Interviewer: How does a binder cover a helical surface where greasy side chains lie among charged ones? Our target is a DUF2508 domain-containing protein from Paenibacillus sp. IHBB 10380.

Target: MKKTWNSWFKKELEEERAEKRSLYTEVLRARARWEEAVMYFEEASGVEEIDYAIHMLEAAEIKYQMYLKQAKKIGLDRSQIYDVEESAV

Starting minibinder: MDFRKILREFSKIVREFLKAGNNSAAVKAMESTIKKIDRAIDILEEAEKEGDKEEAEIWERRLRIYIKAFEKLLKEVQ

Predicted structure:
Amino acid sequence: MKKTWNSWFKKELEEERAEKRSLYTEVLRARARWEEAVMYFEEASGVEEIDYAIHMLEAAEIKYQMYLKQAKKIGLDRSQIYDVEESAV
Amino acid sequence: MDFRKILREFSKIVREFLKAGNNSAAVKAMESTIKKIDRAIDILEEAEKEGDKEEAEIWERRLRIYIKAFEKLLKEVQ
């Protein structure tokens, strides 16, 4: 009886932690893609390559800012990912 | 940095190419980049006026990239 209630709370905590880890991973991946787009732009030459590089940068920045906003909304912080996996009281 | 002054200088450069009859793909891309610069300055100034420091930082970074893009295109024409 009480085992069902405790199991439900543990499941909810695990799901929250998984969501935070997933979002943190997406922020890191979006940052890396943005940094790659910057490097591609720095090497770009010729009209079409420069134009493509600008669009890549704009898209990568939008995606990065999108995930940053989601992370701020749920209070995600890099250091907290490891601390959030502490056992419940 | 005085982004409005840069915009005016870049606009002058493009006008001179157009007066000389140069309608190359590079000059057309320079015109397109000028429009991005102009819009980015407007957004940056609005963000600064509203005290939105994060938005201002984003748009200043974009603005500096557009300026560098214009300089790269100018080298392609020269």

Designer: It has to bury the hydrocarbon while leaving the charges with partners or water. Every structure and outcome here comes from computation, not measurement. Each trial is compared with the parent sequence, the best design so far.

Interviewer: The first trial changes binder residues Glu50 to Asp and Lys72 to Trp. What do the originals touch?

Designer: Glu50 has no lasting partner. Lys72, on helix 3, lies against target Phe41 and Ile50 and hydrogen-bonds to the target backbone. The pair is predicted to improve binding and enters the parent sequence. The binder shifts, with Trp72 covering target Gly46, Val47 and Ile50. Asp50 remains unengaged, so burying the ring may explain the gain, though neither replacement is tested alone.

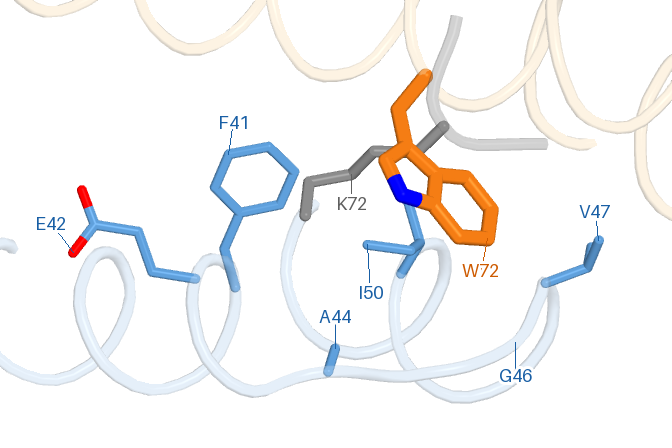
Binder Lys72 (gray) to Trp (orange), with target Phe41, Gly46, Val47 and Ile50 in blue. Here and below, any dashes link polar atoms that lie close in one sampled model; the text follows the consensus of the predictions, so the two can differ.

Interviewer: What about Ile65 to Phe, on the same helix?

Designer: Ile65 meets target Trp34, Val38 and Phe41. The calculation strongly disfavors the replacement. Phenylalanine trades Trp34 for Leu57 and the binder moves, suggesting that the ring is too bulky.

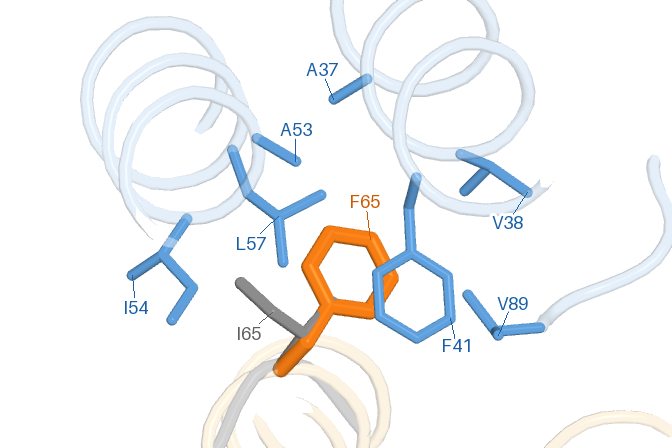
Ile65 to Phe near target Val38, Phe41 and Leu57, with the old binder overlaid on the new pose.

Interviewer: And binder Ala69 to Leu?

Designer: Ala69 rests against target Phe41 and Ile54. The variant is a far poorer predicted binder, with no reliable placement. There is probably too little room for leucine.

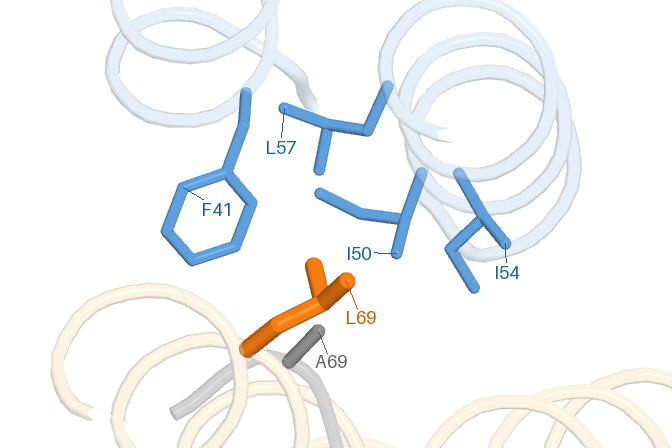
Ala69 to Leu beside target Phe41 and Ile54.

Interviewer: On the binder's helix 2, what does Lys36 to Arg do?

Designer: Lys36 lies along target Ile54 and His55 and forms a salt bridge with Glu58. Arginine is predicted to be strongly deleterious. It keeps that bridge but loses His55, while binder Arg39 loses target Glu61 and Gln65. The broader charged group may disturb its neighbor.

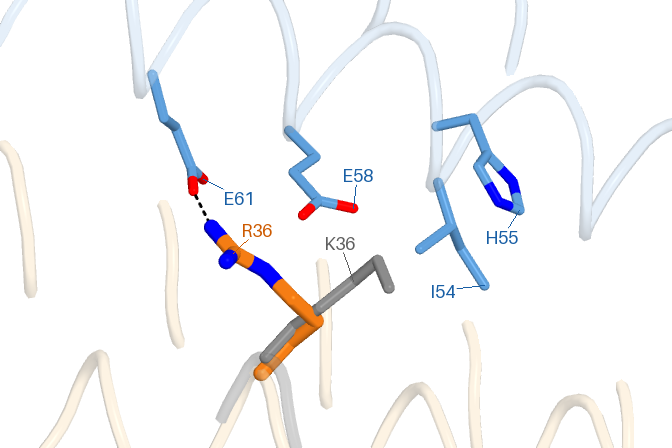
Lys36 to Arg with target Ile54, His55 and Glu58.

Interviewer: Suppose the binder takes Ile58 to Val with Ala69 to Ser?

Designer: Ile58 touches target Arg31 and Tyr82, and Ala69 has Phe41 and Ile54. Together the replacements are predicted to impair binding severely, leaving the complex uncertain. Shorter reach or a buried hydroxyl could be responsible.

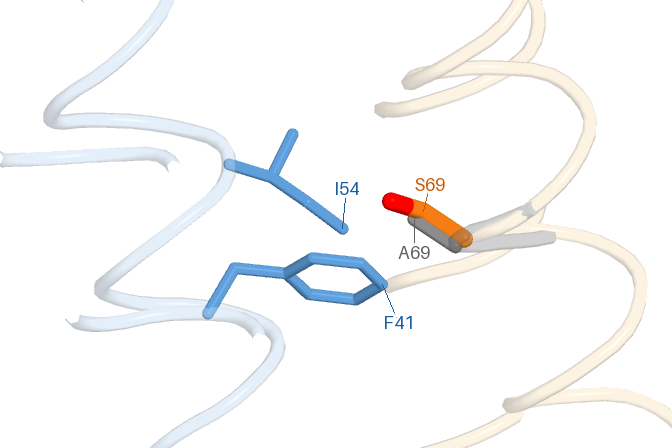
Ala69 to Ser beside target Phe41 and Ile54, with the variant overlaid on the earlier pose.

Interviewer: How about binder Leu73 to Ala?

Designer: Leu73 covers target Val47 and Ile50. Alanine is heavily disfavored by the calculation, and no dependable arrangement emerges. A methyl group probably cannot reach across that hydrophobic patch.

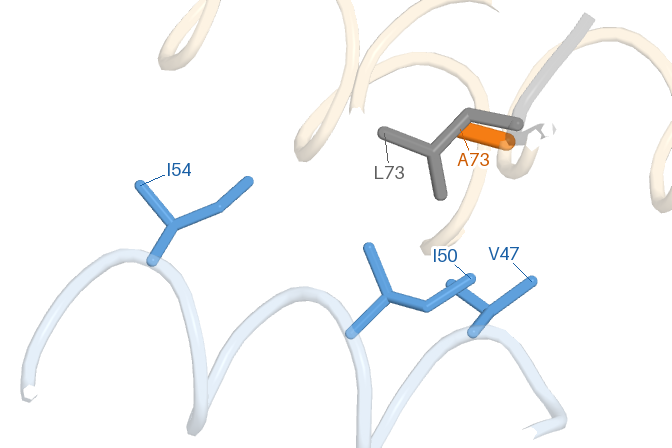
Leu73 to Ala near target Val47 and Ile50.

Interviewer: What happens with binder Trp59 to Asn?

Designer: Trp59 leans on target Glu61 and Gln65. The replacement is predicted to impair binding greatly. Asparagine has no persistent contact, and binder Arg39, Ile58 and Tyr66 also lose interactions, so the ring may support the surrounding interface.

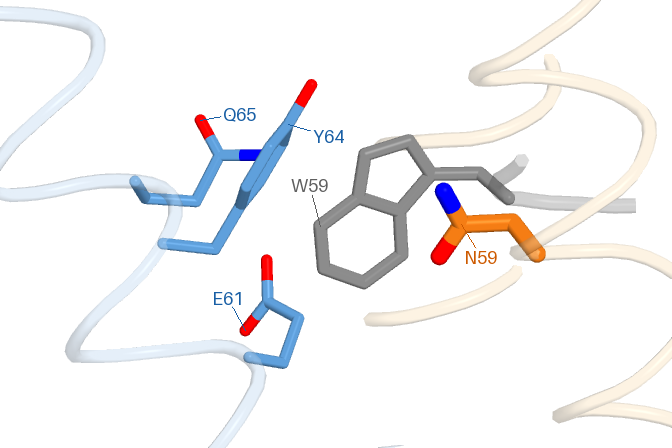
Trp59 to Asn with target Glu61, Tyr64 and Gln65.

Interviewer: And binder Arg39 to Asn?

Designer: Arg39 pairs with the charge of target Glu61 and hydrogen-bonds to Gln65. This variant is a much poorer predicted binder. Asparagine holds neither partner, presumably because it is short and uncharged.

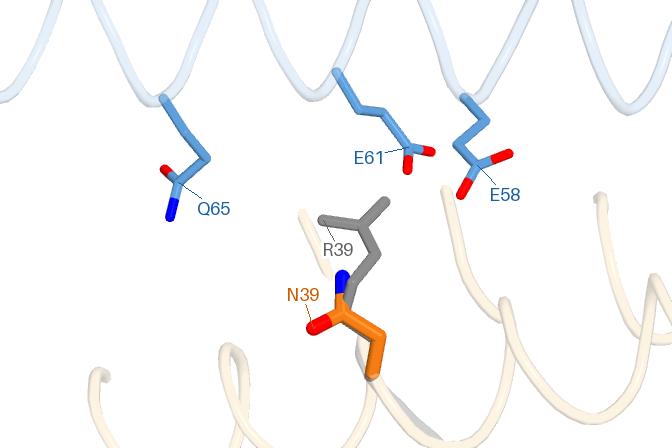
Arg39 to Asn near target Glu61 and Gln65.

Interviewer: What does the binder make of Tyr66 to Arg?

Designer: Tyr66 sits against target Ile54, Leu57 and Glu61, hydrogen-bonding to the last. Arginine is predicted to be highly deleterious, and its placement is unclear. Nearby acids might welcome the charge, but it probably cannot substitute for the ring's packing.

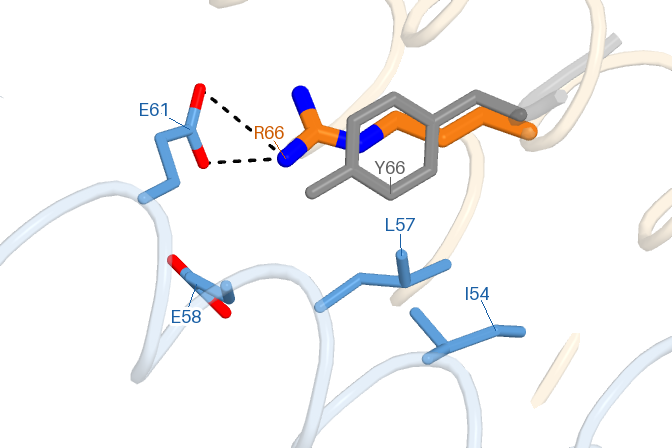
Tyr66 to Arg among target Ile54, Leu57, Glu58 and Glu61.

Interviewer: What about binder Ile65 to Val?

Designer: Ile65 still faces target Trp34, Val38 and Phe41. Valine is predicted to be beneficial and joins the parent sequence. It touches the same residues, so the contacts do not explain the gain. A smaller side chain may fit more easily, consistent with the phenylalanine result.

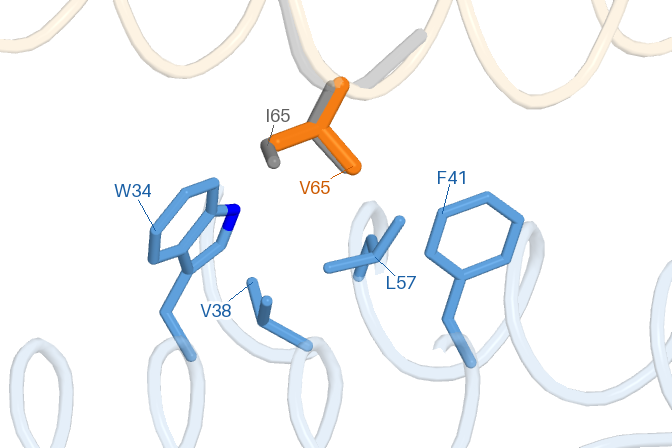
Ile65 to Val against target Trp34, Val38 and Phe41.

Interviewer: And binder Ile58 to Ala?

Designer: Ile58 reaches target Arg31 and Tyr82. The calculation sharply disfavors alanine. It reaches neither, and binder Trp59 loses target Tyr64, suggesting that this end of the helix needs the longer side chain.

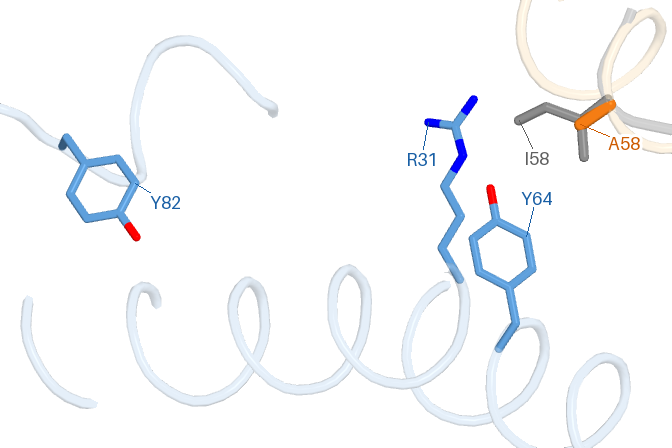
Ile58 to Ala with target Arg31, Tyr64 and Tyr82.

Interviewer: How does binder Ile43 to Trp fare?

Designer: Ile43, on helix 2, touches target Gln65. The replacement is predicted to be about neutral, so the parent sequence stays. Tryptophan adds contact with target Glu61 and Ile62, but binder Arg39 loses its salt bridge and hydrogen bond. The effects may cancel.

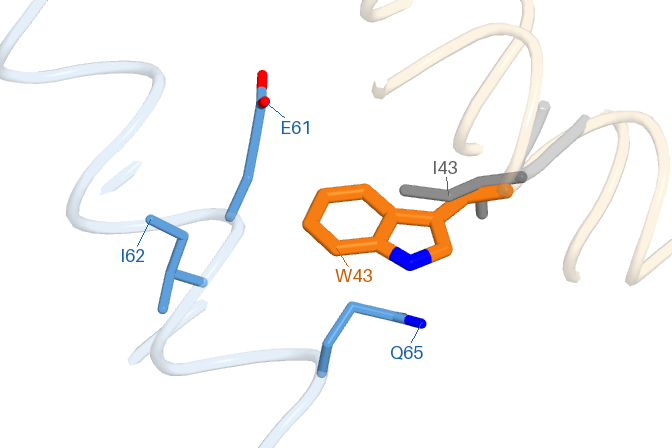
Ile43 to Trp beside target Glu61, Ile62 and Gln65.

Interviewer: What if the binder combines Ala29 to Val with Ala69 to Leu?

Designer: Ala29, on helix 2, abuts target Asp51, while Ala69 meets Phe41 and Ile54. The combination is a far poorer predicted binder, without a trustworthy complex. Leucine alone is already disfavored in an earlier parent sequence, so this says little about valine.

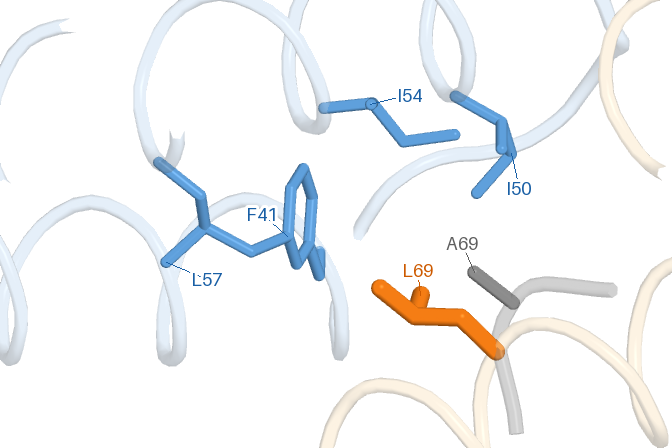
Ala69 to Leu near target Phe41, Ile50 and Ile54.

Interviewer: And binder Tyr66 to Met with Glu76 to Ala?

Designer: Tyr66 keeps its earlier partners and now also hydrogen-bonds to the backbone of target Glu58. Glu76 touches target Val47. These replacements are predicted to impair binding severely, and the geometry is unresolved. Losing tyrosine's ring and hydroxyl is a plausible cause, but the effects cannot be separated.

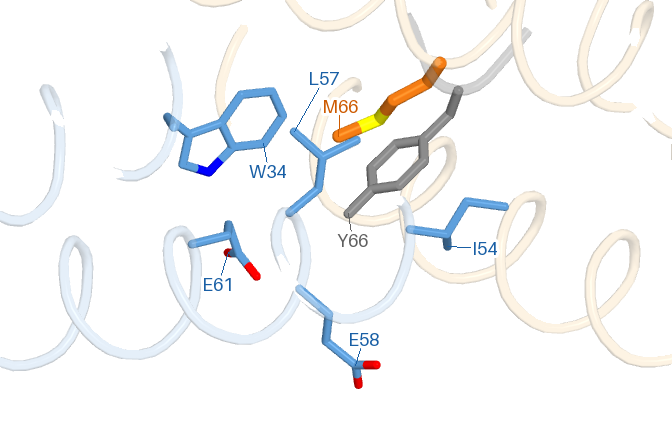
Tyr66 to Met with target Ile54, Leu57, Glu58 and Glu61.

Interviewer: What of binder Ala29 to Asn?

Designer: Ala29 sits close against target Asp51. Asparagine is strongly disfavored by the calculation, which cannot place the binder reliably. The gap may be too narrow for an amide.

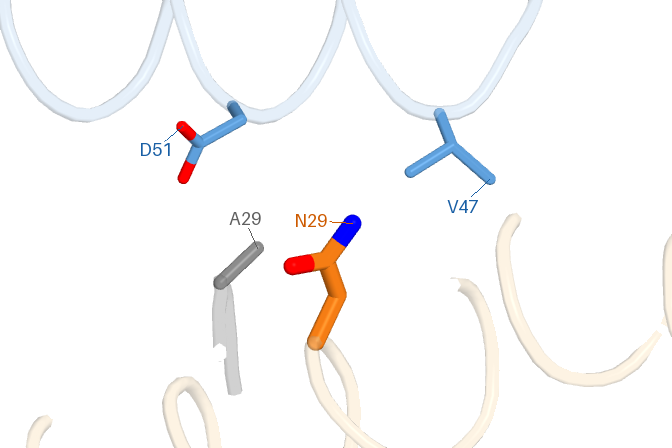
Ala29 to Asn near target Val47 and Asp51.

Interviewer: How does binder Tyr66 to Phe compare?

Designer: Tyrosine combines packing against target Ile54 and Leu57 with hydrogen bonds to Glu58 and Glu61. Removing its hydroxyl is predicted to be very deleterious. Phenylalanine retains only Leu57, and binder Lys36, Arg39 and Ile43 lose contacts, although Trp72 gains target Ser45. The hydroxyl probably holds the ring in position.

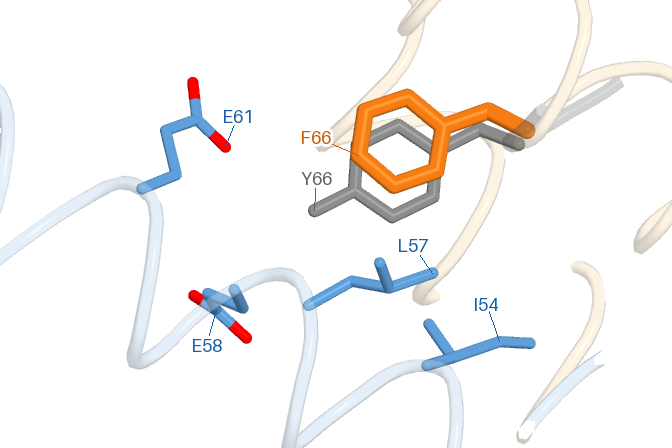
Tyr66 to Phe beside target Leu57, Glu58 and Glu61.

Interviewer: And Tyr66 to Gln?

Designer: Tyr66 spans the target's hydrophobic Ile54 and Leu57 and its acidic Glu61. Glutamine gives a much poorer predicted binder, with no clear docking arrangement. It can form hydrogen bonds, but that ability apparently falls short without the ring's shape and reach.

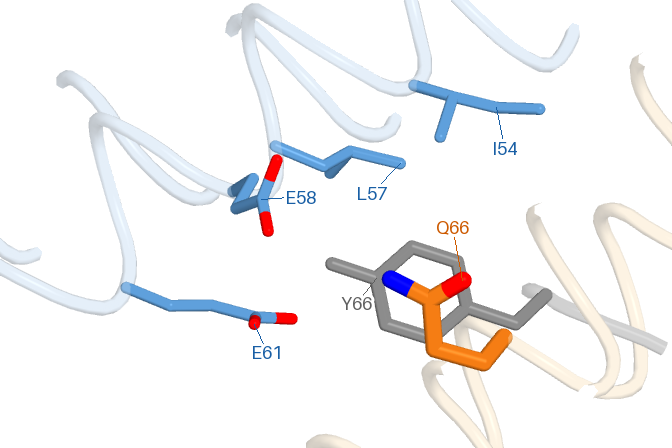
Tyr66 to Gln near target Ile54, Leu57 and Glu61.

Interviewer: What does binder Ala29 to Glu do?

Designer: The alanine's partner is again target Asp51. The calculation heavily disfavors glutamate and leaves the complex in doubt. Charge repulsion may contribute, but neutral asparagine is also disfavored, so crowding is the likelier shared cause.

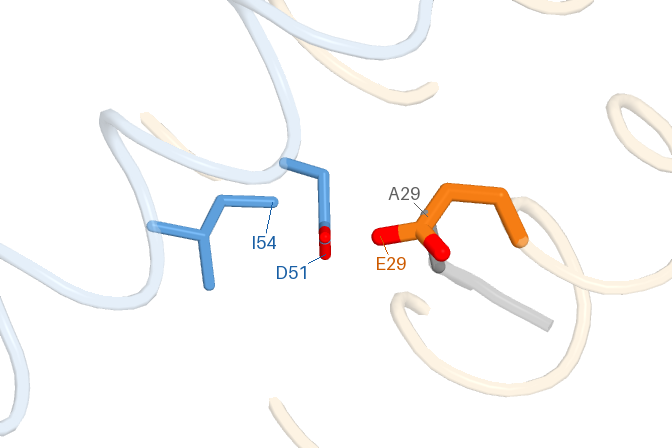
Ala29 to Glu with target Asp51 and Ile54.

Interviewer: And binder Arg61 to Leu?

Designer: Arg61 lies against target Trp34 and forms a salt bridge with Glu35. Leucine is predicted to impair binding greatly, with no convincing placement. It offers hydrocarbon but no charge, so the missing bridge may matter.

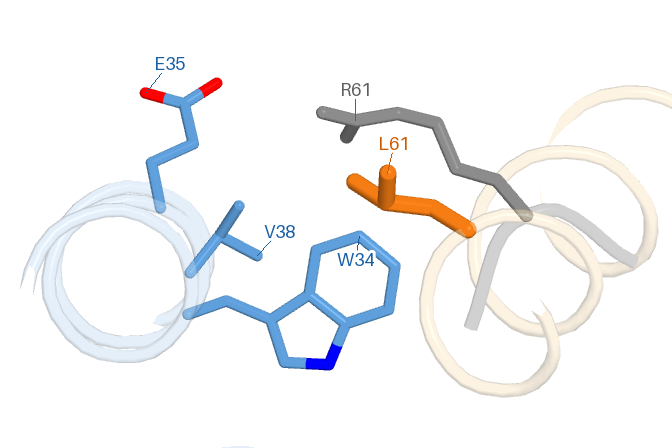
Arg61 to Leu beside target Trp34 and Glu35.

Interviewer: Which design comes out best overall?

Designer: The one carrying Glu50 to Asp, Ile65 to Val and Lys72 to Trp. It is a far better predicted binder than the start, with a confidently modelled interface.

Final sequence: MDFRKILREFSKIVREFLKAGNNSAAVKAMESTIKKIDRAIDILEEAEKDGDKEEAEIWERRLRVYIKAFEWLLKEVQ

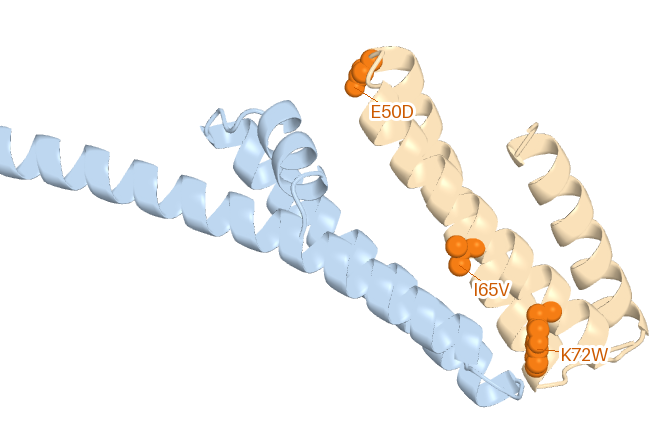
The final complex, with the target pale blue, the binder pale orange and the side chains that differ from the start as orange spheres.

Interviewer: So what does this target want from a binder?

Designer: The predictions favor hydrophobic side chains of well-matched size along helix 3. Binder Trp72 and Leu73 cover target Val47 and Ile50, compact Val65 and Ala69 fit against target Phe41, and Ile58 and Trp59 supply bulk at the other end. Position 66 favors tyrosine, with both ring and hydroxyl.

Around that core, they favor positive charges: binder Lys36, Arg39 and Arg61 pair with target Glu58, Glu61 and Glu35, respectively. They disfavor enlarging binder positions 29, 65 or 69, trimming 58, 59 or 73, and disturbing those salt-bridging residues, even by exchanging Lys36 for arginine.